# Reshaping a minibinder against a response regulator receiver protein

Our starting design was a helical minibinder of 77 residues, sitting with its first and third helices against a response regulator receiver protein from Alphaproteobacteria.

The target: MTARRIIHIVDDEAIVRASIVSLVQAHGPFECREYADGEACLAVIDAIEPGCVVLDLQLDEVGGSKLIRALAERQDRFRMVVVTGLSDLATAIEAFRLGAVDFLHKPYEMRALLDAIDRGFHLLEQGGEPPALVAEARARLARLTPDEARVLALLIQGGTNQDIARMLGVDSRKVQIDRARALAAIDAPSILAAIRTAAIAGWPPAAG

The starting binder: DIREALQSLFDLMEEVEREAKEEGDDLYPELRDLREEYRRLLERFKETGDEEIIKELEDAQIKFLEAVIERRRRRRR

Backbone model:
Amino acid sequence: MTARRIIHIVDDEAIVRASIVSLVQAHGPFECREYADGEACLAVIDAIEPGCVVLDLQLDEVGGSKLIRALAERQDRFRMVVVTGLSDLATAIEAFRLGAVDFLHKPYEMRALLDAIDRGFHLLEQGGEPPALVAEARARLARLTPDEARVLALLIQGGTNQDIARMLGVDSRKVQIDRARALAAIDAPSILAAIRTAAIAGWPPAAG
Amino acid sequence: DIREALQSLFDLMEEVEREAKEEGDDLYPELRDLREEYRRLLERFKETGDEEIIKELEDAQIKFLEAVIERRRRRRR
């Protein structure tokens, strides 16, 4: 008997939910459950089936925040993929710190969403990221110089270039350089890709 | 069933298009054109069963979602 893969979709726009349903059903034997807001999902969170949760942070701020925290406390049952129309890097960083598998901007790339969902199910079914994926992420992060690592670690905690420059006692131009070098060193095409790599690796190992 | 999911998405595209028209939304012509593109692809898929058309449907739905997101962004202003 094959385990059922349930995807819980939380978004206030029916067309967005329907779009995700059609995408995942074209690419695997997924069962979908839909919720119009975070409160609706939260109200039943202890009764619904384990699975991957695709949620939009554009829900009301309170409802979405409560749901994310509730999911973060239930990682044995749920793994979340965040999708949002907002381009707020600070929000993305917080989602990853709370255990999101990935953070995607709307309109999401289909491959990116499917990959995030597959990783979410791997985490649920195998209890962790694939060892090869973790090893690869850690090998990439090992390429960082100490300066690059300090800049990336502070960026992951939500620091702006100006904040990081102040905290490290360097000018912001050096922060920009070290940031770009860090991304290049780990083969990350974007800040979000770097954050994703760090999350997979459990990096940095100390809580910040 | 993928066919049901694709049809349900189309029905919602029509609803979004209708709302945009009623509101006089500047994005109505784009939504109309994208919904019509999706309709033609969906009819071809229903007629042929050609799974390559699913890729075209996915591309069309993303374009439609881009317009939906832009419409929501403008309304927040």

All structures here were computed, so every effect on binding is a prediction rather than a measurement.

The binder's first helix ran along a target helix from A14 to A26, and binder residues L9, L12, V16, F64 and V68 gathered around target I15. On the third helix, binder E58 and Q61 supplied hydrogen bonds, while I62, E66 and I69 covered the target stretch from K106 to M110. Binder R72 formed salt bridges with target D12 and E13.

Each design was made from the best so far, which I'll call the parent sequence.

## D1M, Q61F and V68I

Together, D1M, Q61F and V68I were predicted to be strongly deleterious. Binder D1 had grazed target Q25, V68 had touched target I15, and Q61 had hydrogen-bonded to target S22 and the S19 backbone. Phenylalanine cannot make those bonds, but with three mutations and no reliable placement of the binder, the cause remained open.

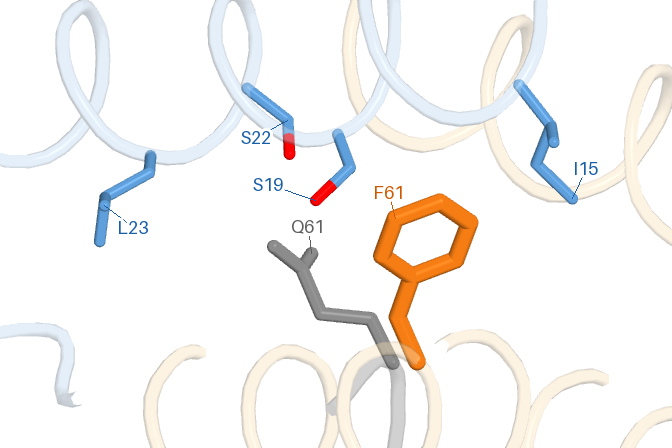
Q61F overlaid on the parent's pose, with the old side chain gray, the new one orange, and target I15, S19, S22 and L23 blue. Here and below, any dashes link polar atoms that lie close in one sampled model; only those that persist from model to model count as bonds in the text.

## L12M

L12M, on the first helix, was expected to reduce affinity. Methionine lay against target A14 and I15 just as leucine had, so the contacts did not explain the loss.

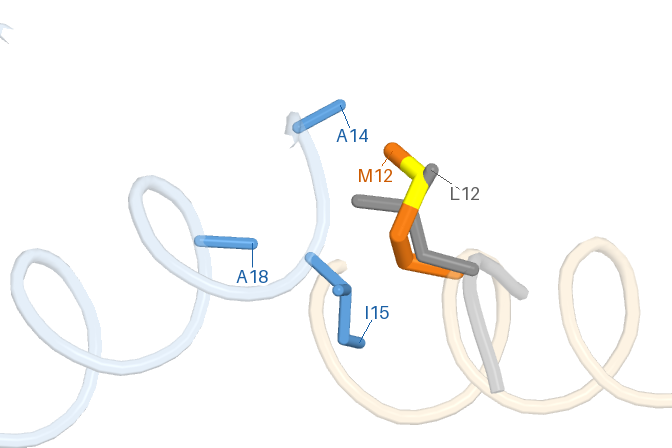
L12M beside target A14, I15 and A18.

## I2V, M13F and V68I

A large drop in affinity was expected from I2V, M13F and V68I. Binder positions 2 and 68 kept their respective partners, target A26 and I15. Binder F13 settled against target I15, which methionine had only brushed, while binder L9 lost contact with it. Crowding around that isoleucine may have been responsible, though no mutation was tested alone.

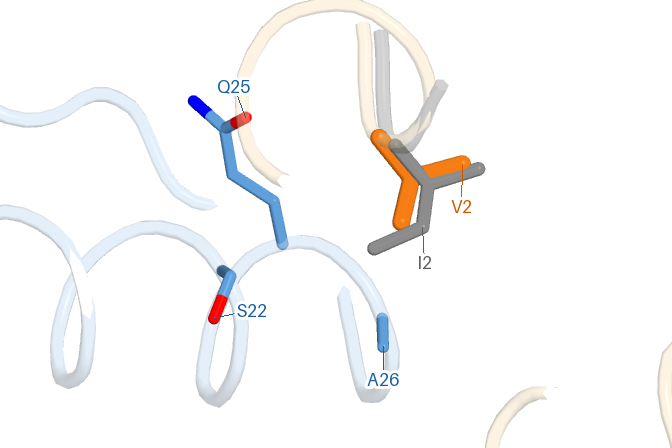
I2V beside target S22, Q25 and A26.

## L9Q

The prediction for L9Q was strongly deleterious. From the first helix, leucine had covered target I15, A18 and S19; with glutamine, no trustworthy complex emerged. A polar amide was probably a poor substitute on this largely nonpolar patch.

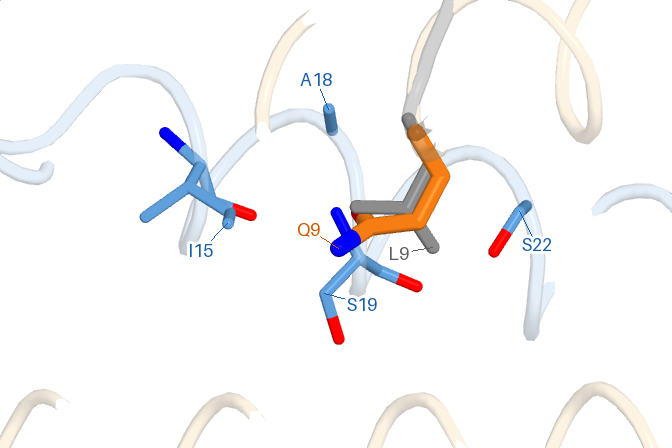
L9Q overlaid on the parent's pose, near target I15, A18, S19 and S22.

## I2L

I2L was predicted to be beneficial, and it entered the parent sequence. At the start of the first helix, isoleucine had touched target A26, whereas leucine reached both Q25 and A26. These side chains are the same size but branch at different carbons, so the gain plausibly came from shape.

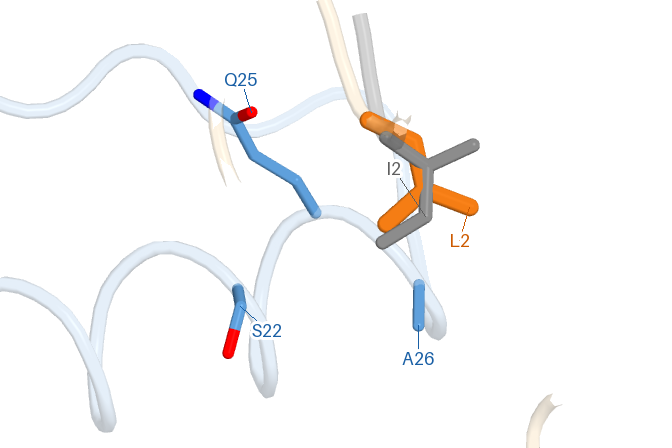
I2L beside target S22, Q25 and A26.

## A5H

A5H was expected to reduce affinity sharply. The first-helix alanine had nestled against target V21 and S22. Histidine touched target V21 and Q25 and made a backbone hydrogen bond with S22, but binder Q61 lost hydrogen bonds to target S19 and S22. The larger ring may have made room for itself at the neighboring helix's expense.

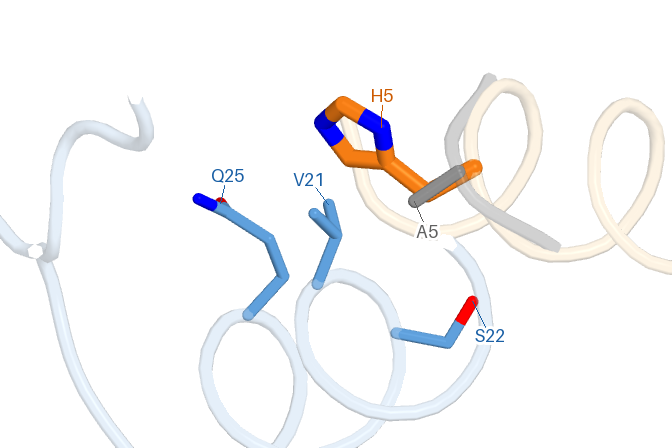
A5H beside target V21, S22 and Q25.

## L2K

L2K was predicted to be strongly deleterious. Lysine kept leucine's contact with target A26 but lost Q25. Binder V16 gained contact with target I15, while binder Q61 lost its hydrogen bond to target S22. This end of the interface seemed to prefer leucine's branched, nonpolar tip to a flexible, charged one.

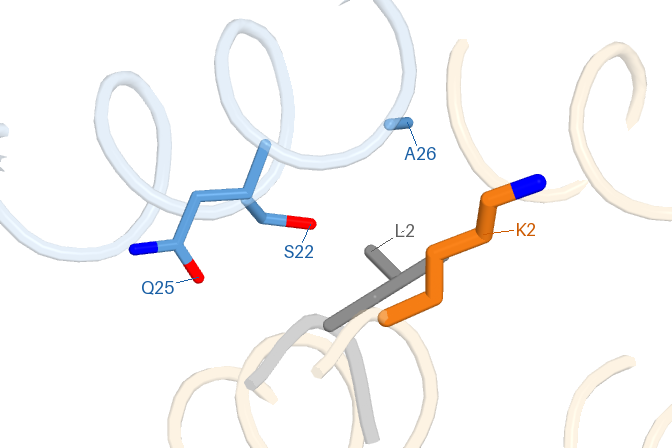
L2K beside target S22, Q25 and A26.

## M13L, I54F and Q61T

Combining M13L, I54F and Q61T was expected to reduce affinity greatly. Binder M13 and I54 had only skimmed target I15 and A26, respectively, whereas Q61 had hydrogen-bonded to target S19 and S22. Threonine may have been too short to reach that patch, but the new complex was too uncertain to single out any mutation.

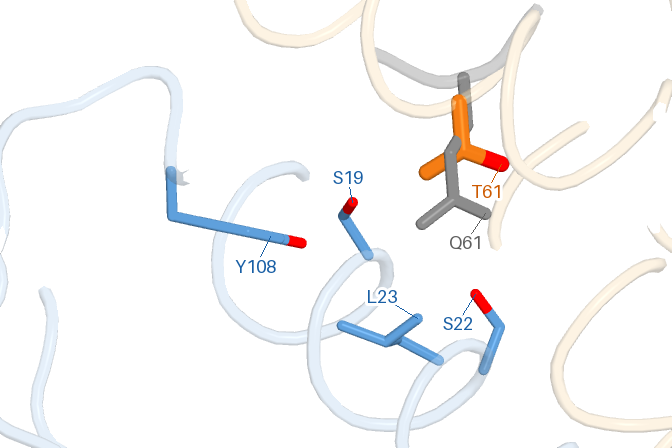
Q61T overlaid on the parent's pose, near target S19, S22, L23 and Y108.

## L12E

L12E was expected to enhance affinity, and it joined I2L in the parent sequence. Like leucine, glutamate rested against target A14 and I15, and binder V16 gained contact with target I15. No new salt bridge appeared. Perhaps glutamate's carbon stem preserved the packing while its charged end faced water, though the contacts did not establish that.

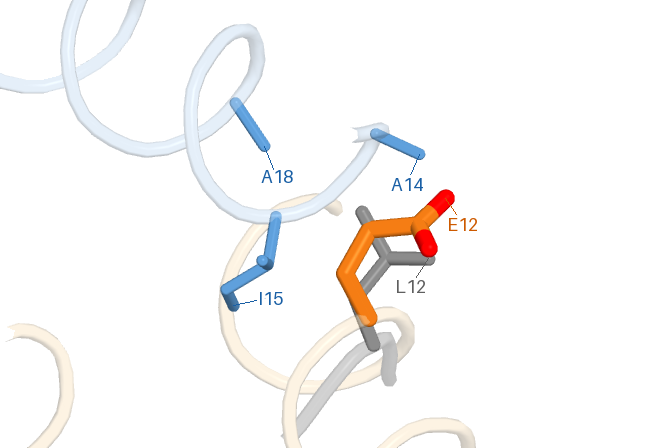
L12E beside target A14, I15 and A18.

## L6G, I62L and L65Y

The design with L6G, I62L and L65Y was predicted to be strongly deleterious. Binder L6 had brushed target S22, I62 had met target M110, and L65 had fitted among target V16, S19 and Y108. Afterward, the binder could not be placed reliably. Glycine may have loosened the first helix, or tyrosine may have overfilled the leucine's space.

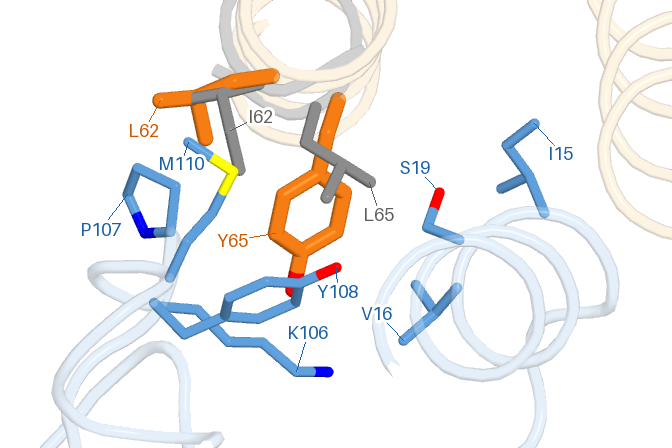
L65Y and I62L with target residues including V16, S19, Y108 and M110.

## M13Y, E66Q and R73E

For M13Y, E66Q and R73E, the expectation was much lower affinity. Binder Y13 pressed against target I15, which methionine had hardly reached, and position 66 stayed on target P107. Position 73 lost its faint contact with target G85 and K106. Elsewhere, binder Q61 lost its bond to the target S19 backbone, and binder L65 left target V16, suggesting that the combination disturbed the third helix's fit.

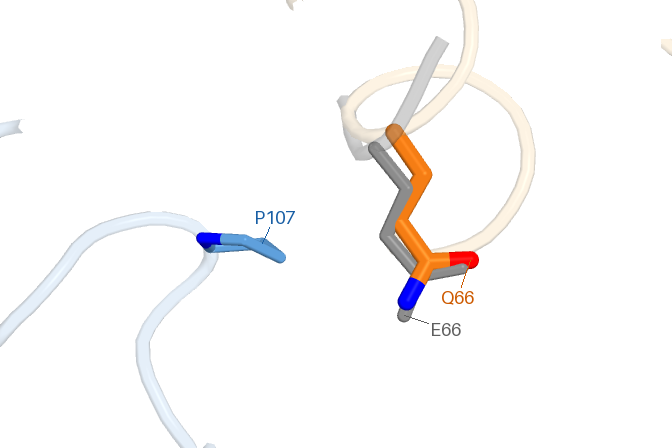
E66Q beside target P107.

## E12Y, D59E and I69P

E12Y, D59E and I69P were together predicted to be highly deleterious. Binder E12 had contacted target A14 and I15, D59 had grazed target M110, and I69 had covered target K106 and P107. No dependable pose remained. Proline within the third helix was a natural suspect, because it interrupts backbone hydrogen bonding, but its effect was not isolated.

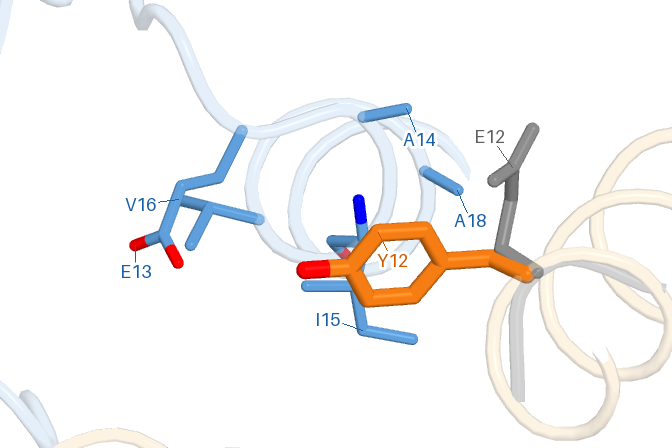
E12Y overlaid on the parent's pose, near target E13, A14, I15, V16 and A18.

## Q61M, I69F and R72K

The combination of Q61M, I69F and R72K was predicted to be beneficial, and all three passed into the parent sequence. Binder M61 traded glutamine's hydrogen bonds for packing against target S19. Binder F69 kept target K106 and P107 and added target V16, which binder L65 released.

Binder K72 retained the salt bridge to target E13 and lost the one to D12, but it also avoided arginine's close approach to the positively charged target K106. Better packing or less repulsion could have helped; the credit belonged to the set.

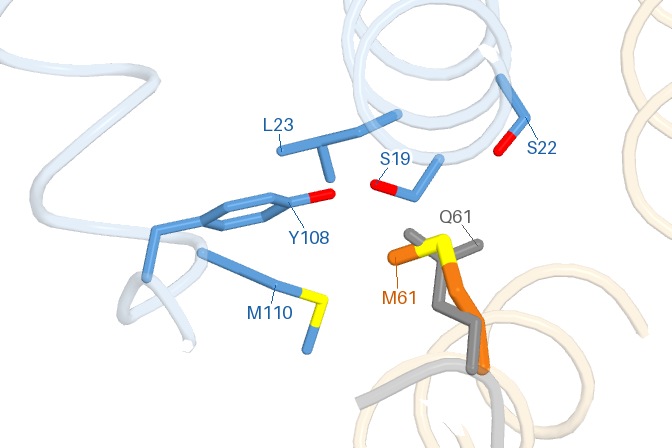
Q61M among target S19, S22, L23, Y108 and M110.

## D1S, E12A and F69I

D1S, E12A and F69I were predicted to be neutral together, and the parent sequence stayed unchanged. Binder position 1 still skimmed target Q25. Binder A12 kept target I15 but lost A14, and binder I69 kept target K106 and P107 but lost target V16. Binder L65 gained contact with target I15, so gains and losses may have cancelled.

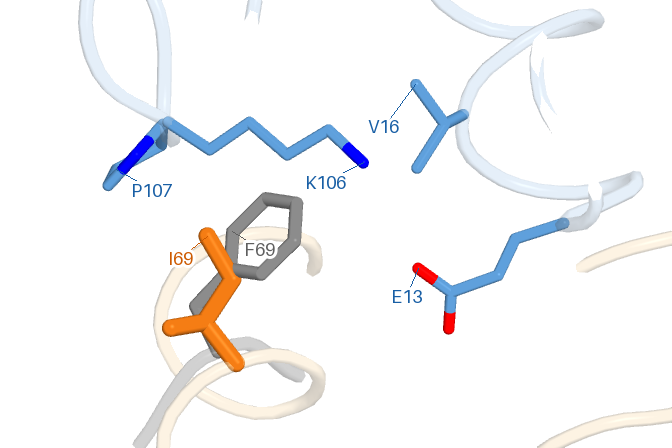
F69I beside target E13, V16, K106 and P107.

## I62M

I62M was expected to leave affinity about the same and was not retained. Both side chains lay against target Y108 and M110, suggesting that either hydrophobic shape would serve. Binder L65 exchanged target Y108 for V16, binder V68 met target I15, and binder K72 gained a salt bridge to target D12, all without a clear net benefit.

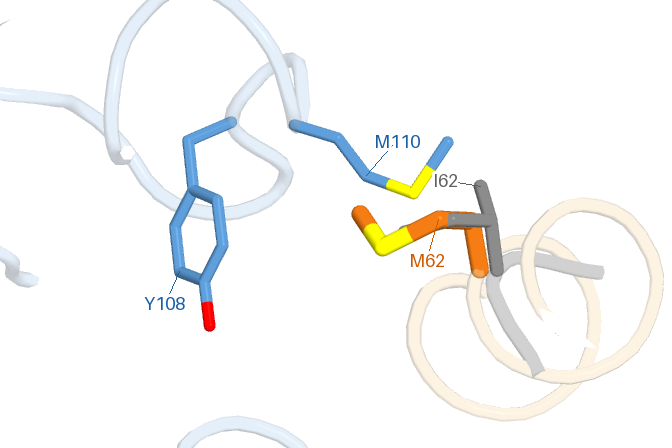
I62M beside target Y108 and M110.

## F64H

On the third helix, F64H was predicted to be deleterious. Histidine still touched target I15, but its more polar ring probably suited that side chain less well. Binder E58 and L65 lost contact with target M110 and Y108, respectively. A new backbone hydrogen bond between binder A5 and target S22 did not compensate, nor did contacts from binder L65 and V68 to target V16 and I15.

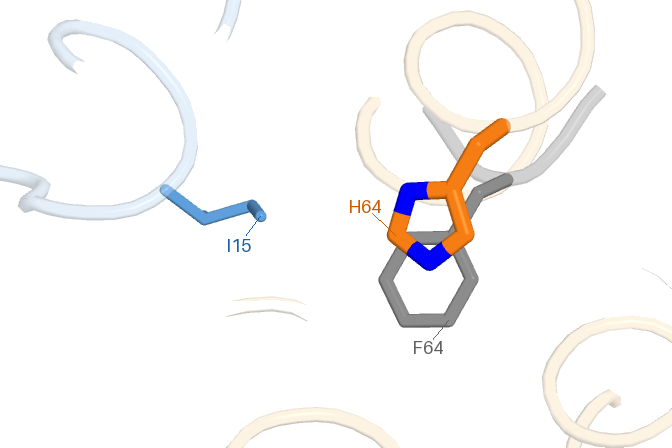
F64H beside target I15.

## E66Q

On its own, E66Q had a neutral predicted effect and was not carried forward. Glutamine leaned on target P107 as glutamate had, so the charge appeared dispensable. That pointed toward M13Y or R73E in the earlier combination, although the parent sequence had since changed.

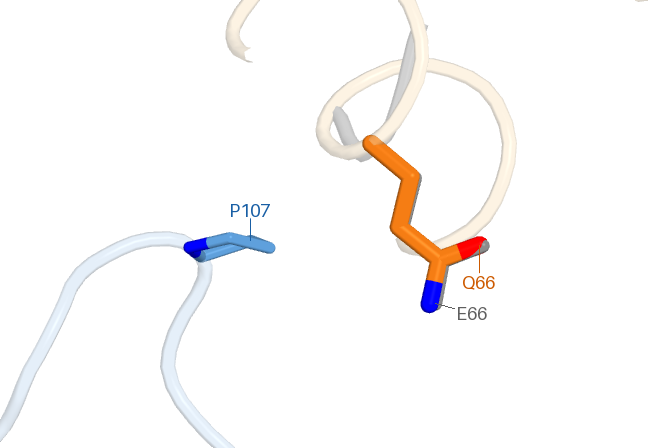
E66Q next to target P107.

## F69A

Little change in affinity was expected from F69A, and the parent sequence kept phenylalanine. Alanine held on to target P107 while losing target V16 and K106. The ring's extra contacts apparently added little, which made I69F a less likely explanation for the gain it had shared with Q61M and R72K.

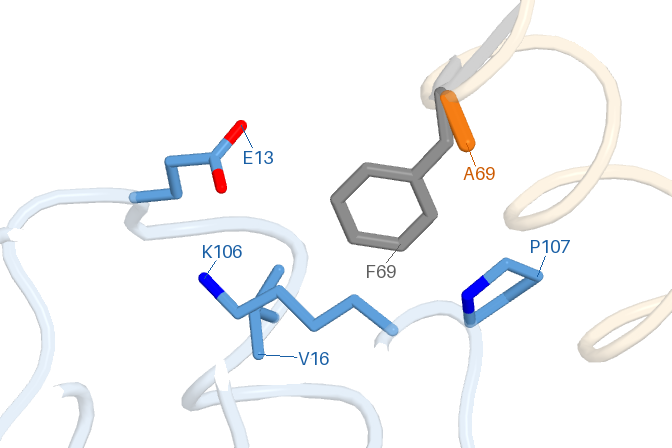
F69A beside target E13, V16, K106 and P107.

## I2L, L12E, Q61M, I69F and R72K together

The best design carried these five mutations. Its interface was modeled with confidence, and its predicted binding was far better than that of the starting design.

The final binder: DLREALQSLFDEMEEVEREAKEEGDDLYPELRDLREEYRRLLERFKETGDEEIIKELEDAMIKFLEAVFERKRRRRR

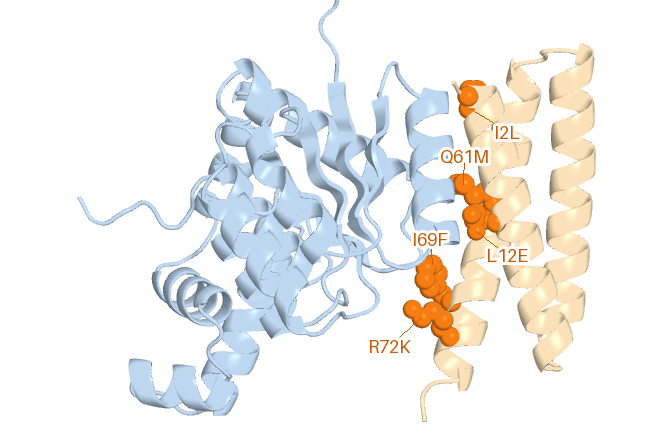
The final complex, with the target pale blue, the binder pale orange, and side chains that differ from the start as orange spheres.

So what did this target want from a binder? The predictions favored nonpolar cover for the target helix around I15, A18 and S19, supplied by binder L9, V16, F64 and L65. Single mutations supported leucine at 9 and phenylalanine at 64 most directly. Farther along, they favored a small alanine at binder position 5 against target V21 and S22, and leucine at 2 against target Q25 and A26. At binder position 12, glutamate was preferred to leucine or methionine.

On the third helix, the favored combination put binder M61 against target S19 and a positive K72 beside target E13. Binder position 62 accepted isoleucine or methionine against target Y108 and M110, while 66 did not need its charge, nor 69 its ring. Binder E58 hydrogen-bonded to target H27 but was never varied.

The predictions argued against lysine at binder position 2, bulk at 5, and polar replacements at 9 or 64. Aromatics at 13, phenylalanine or threonine at 61, tyrosine at 65, and glycine or proline within the helices also deserved caution, though that evidence came only from designs with several mutations.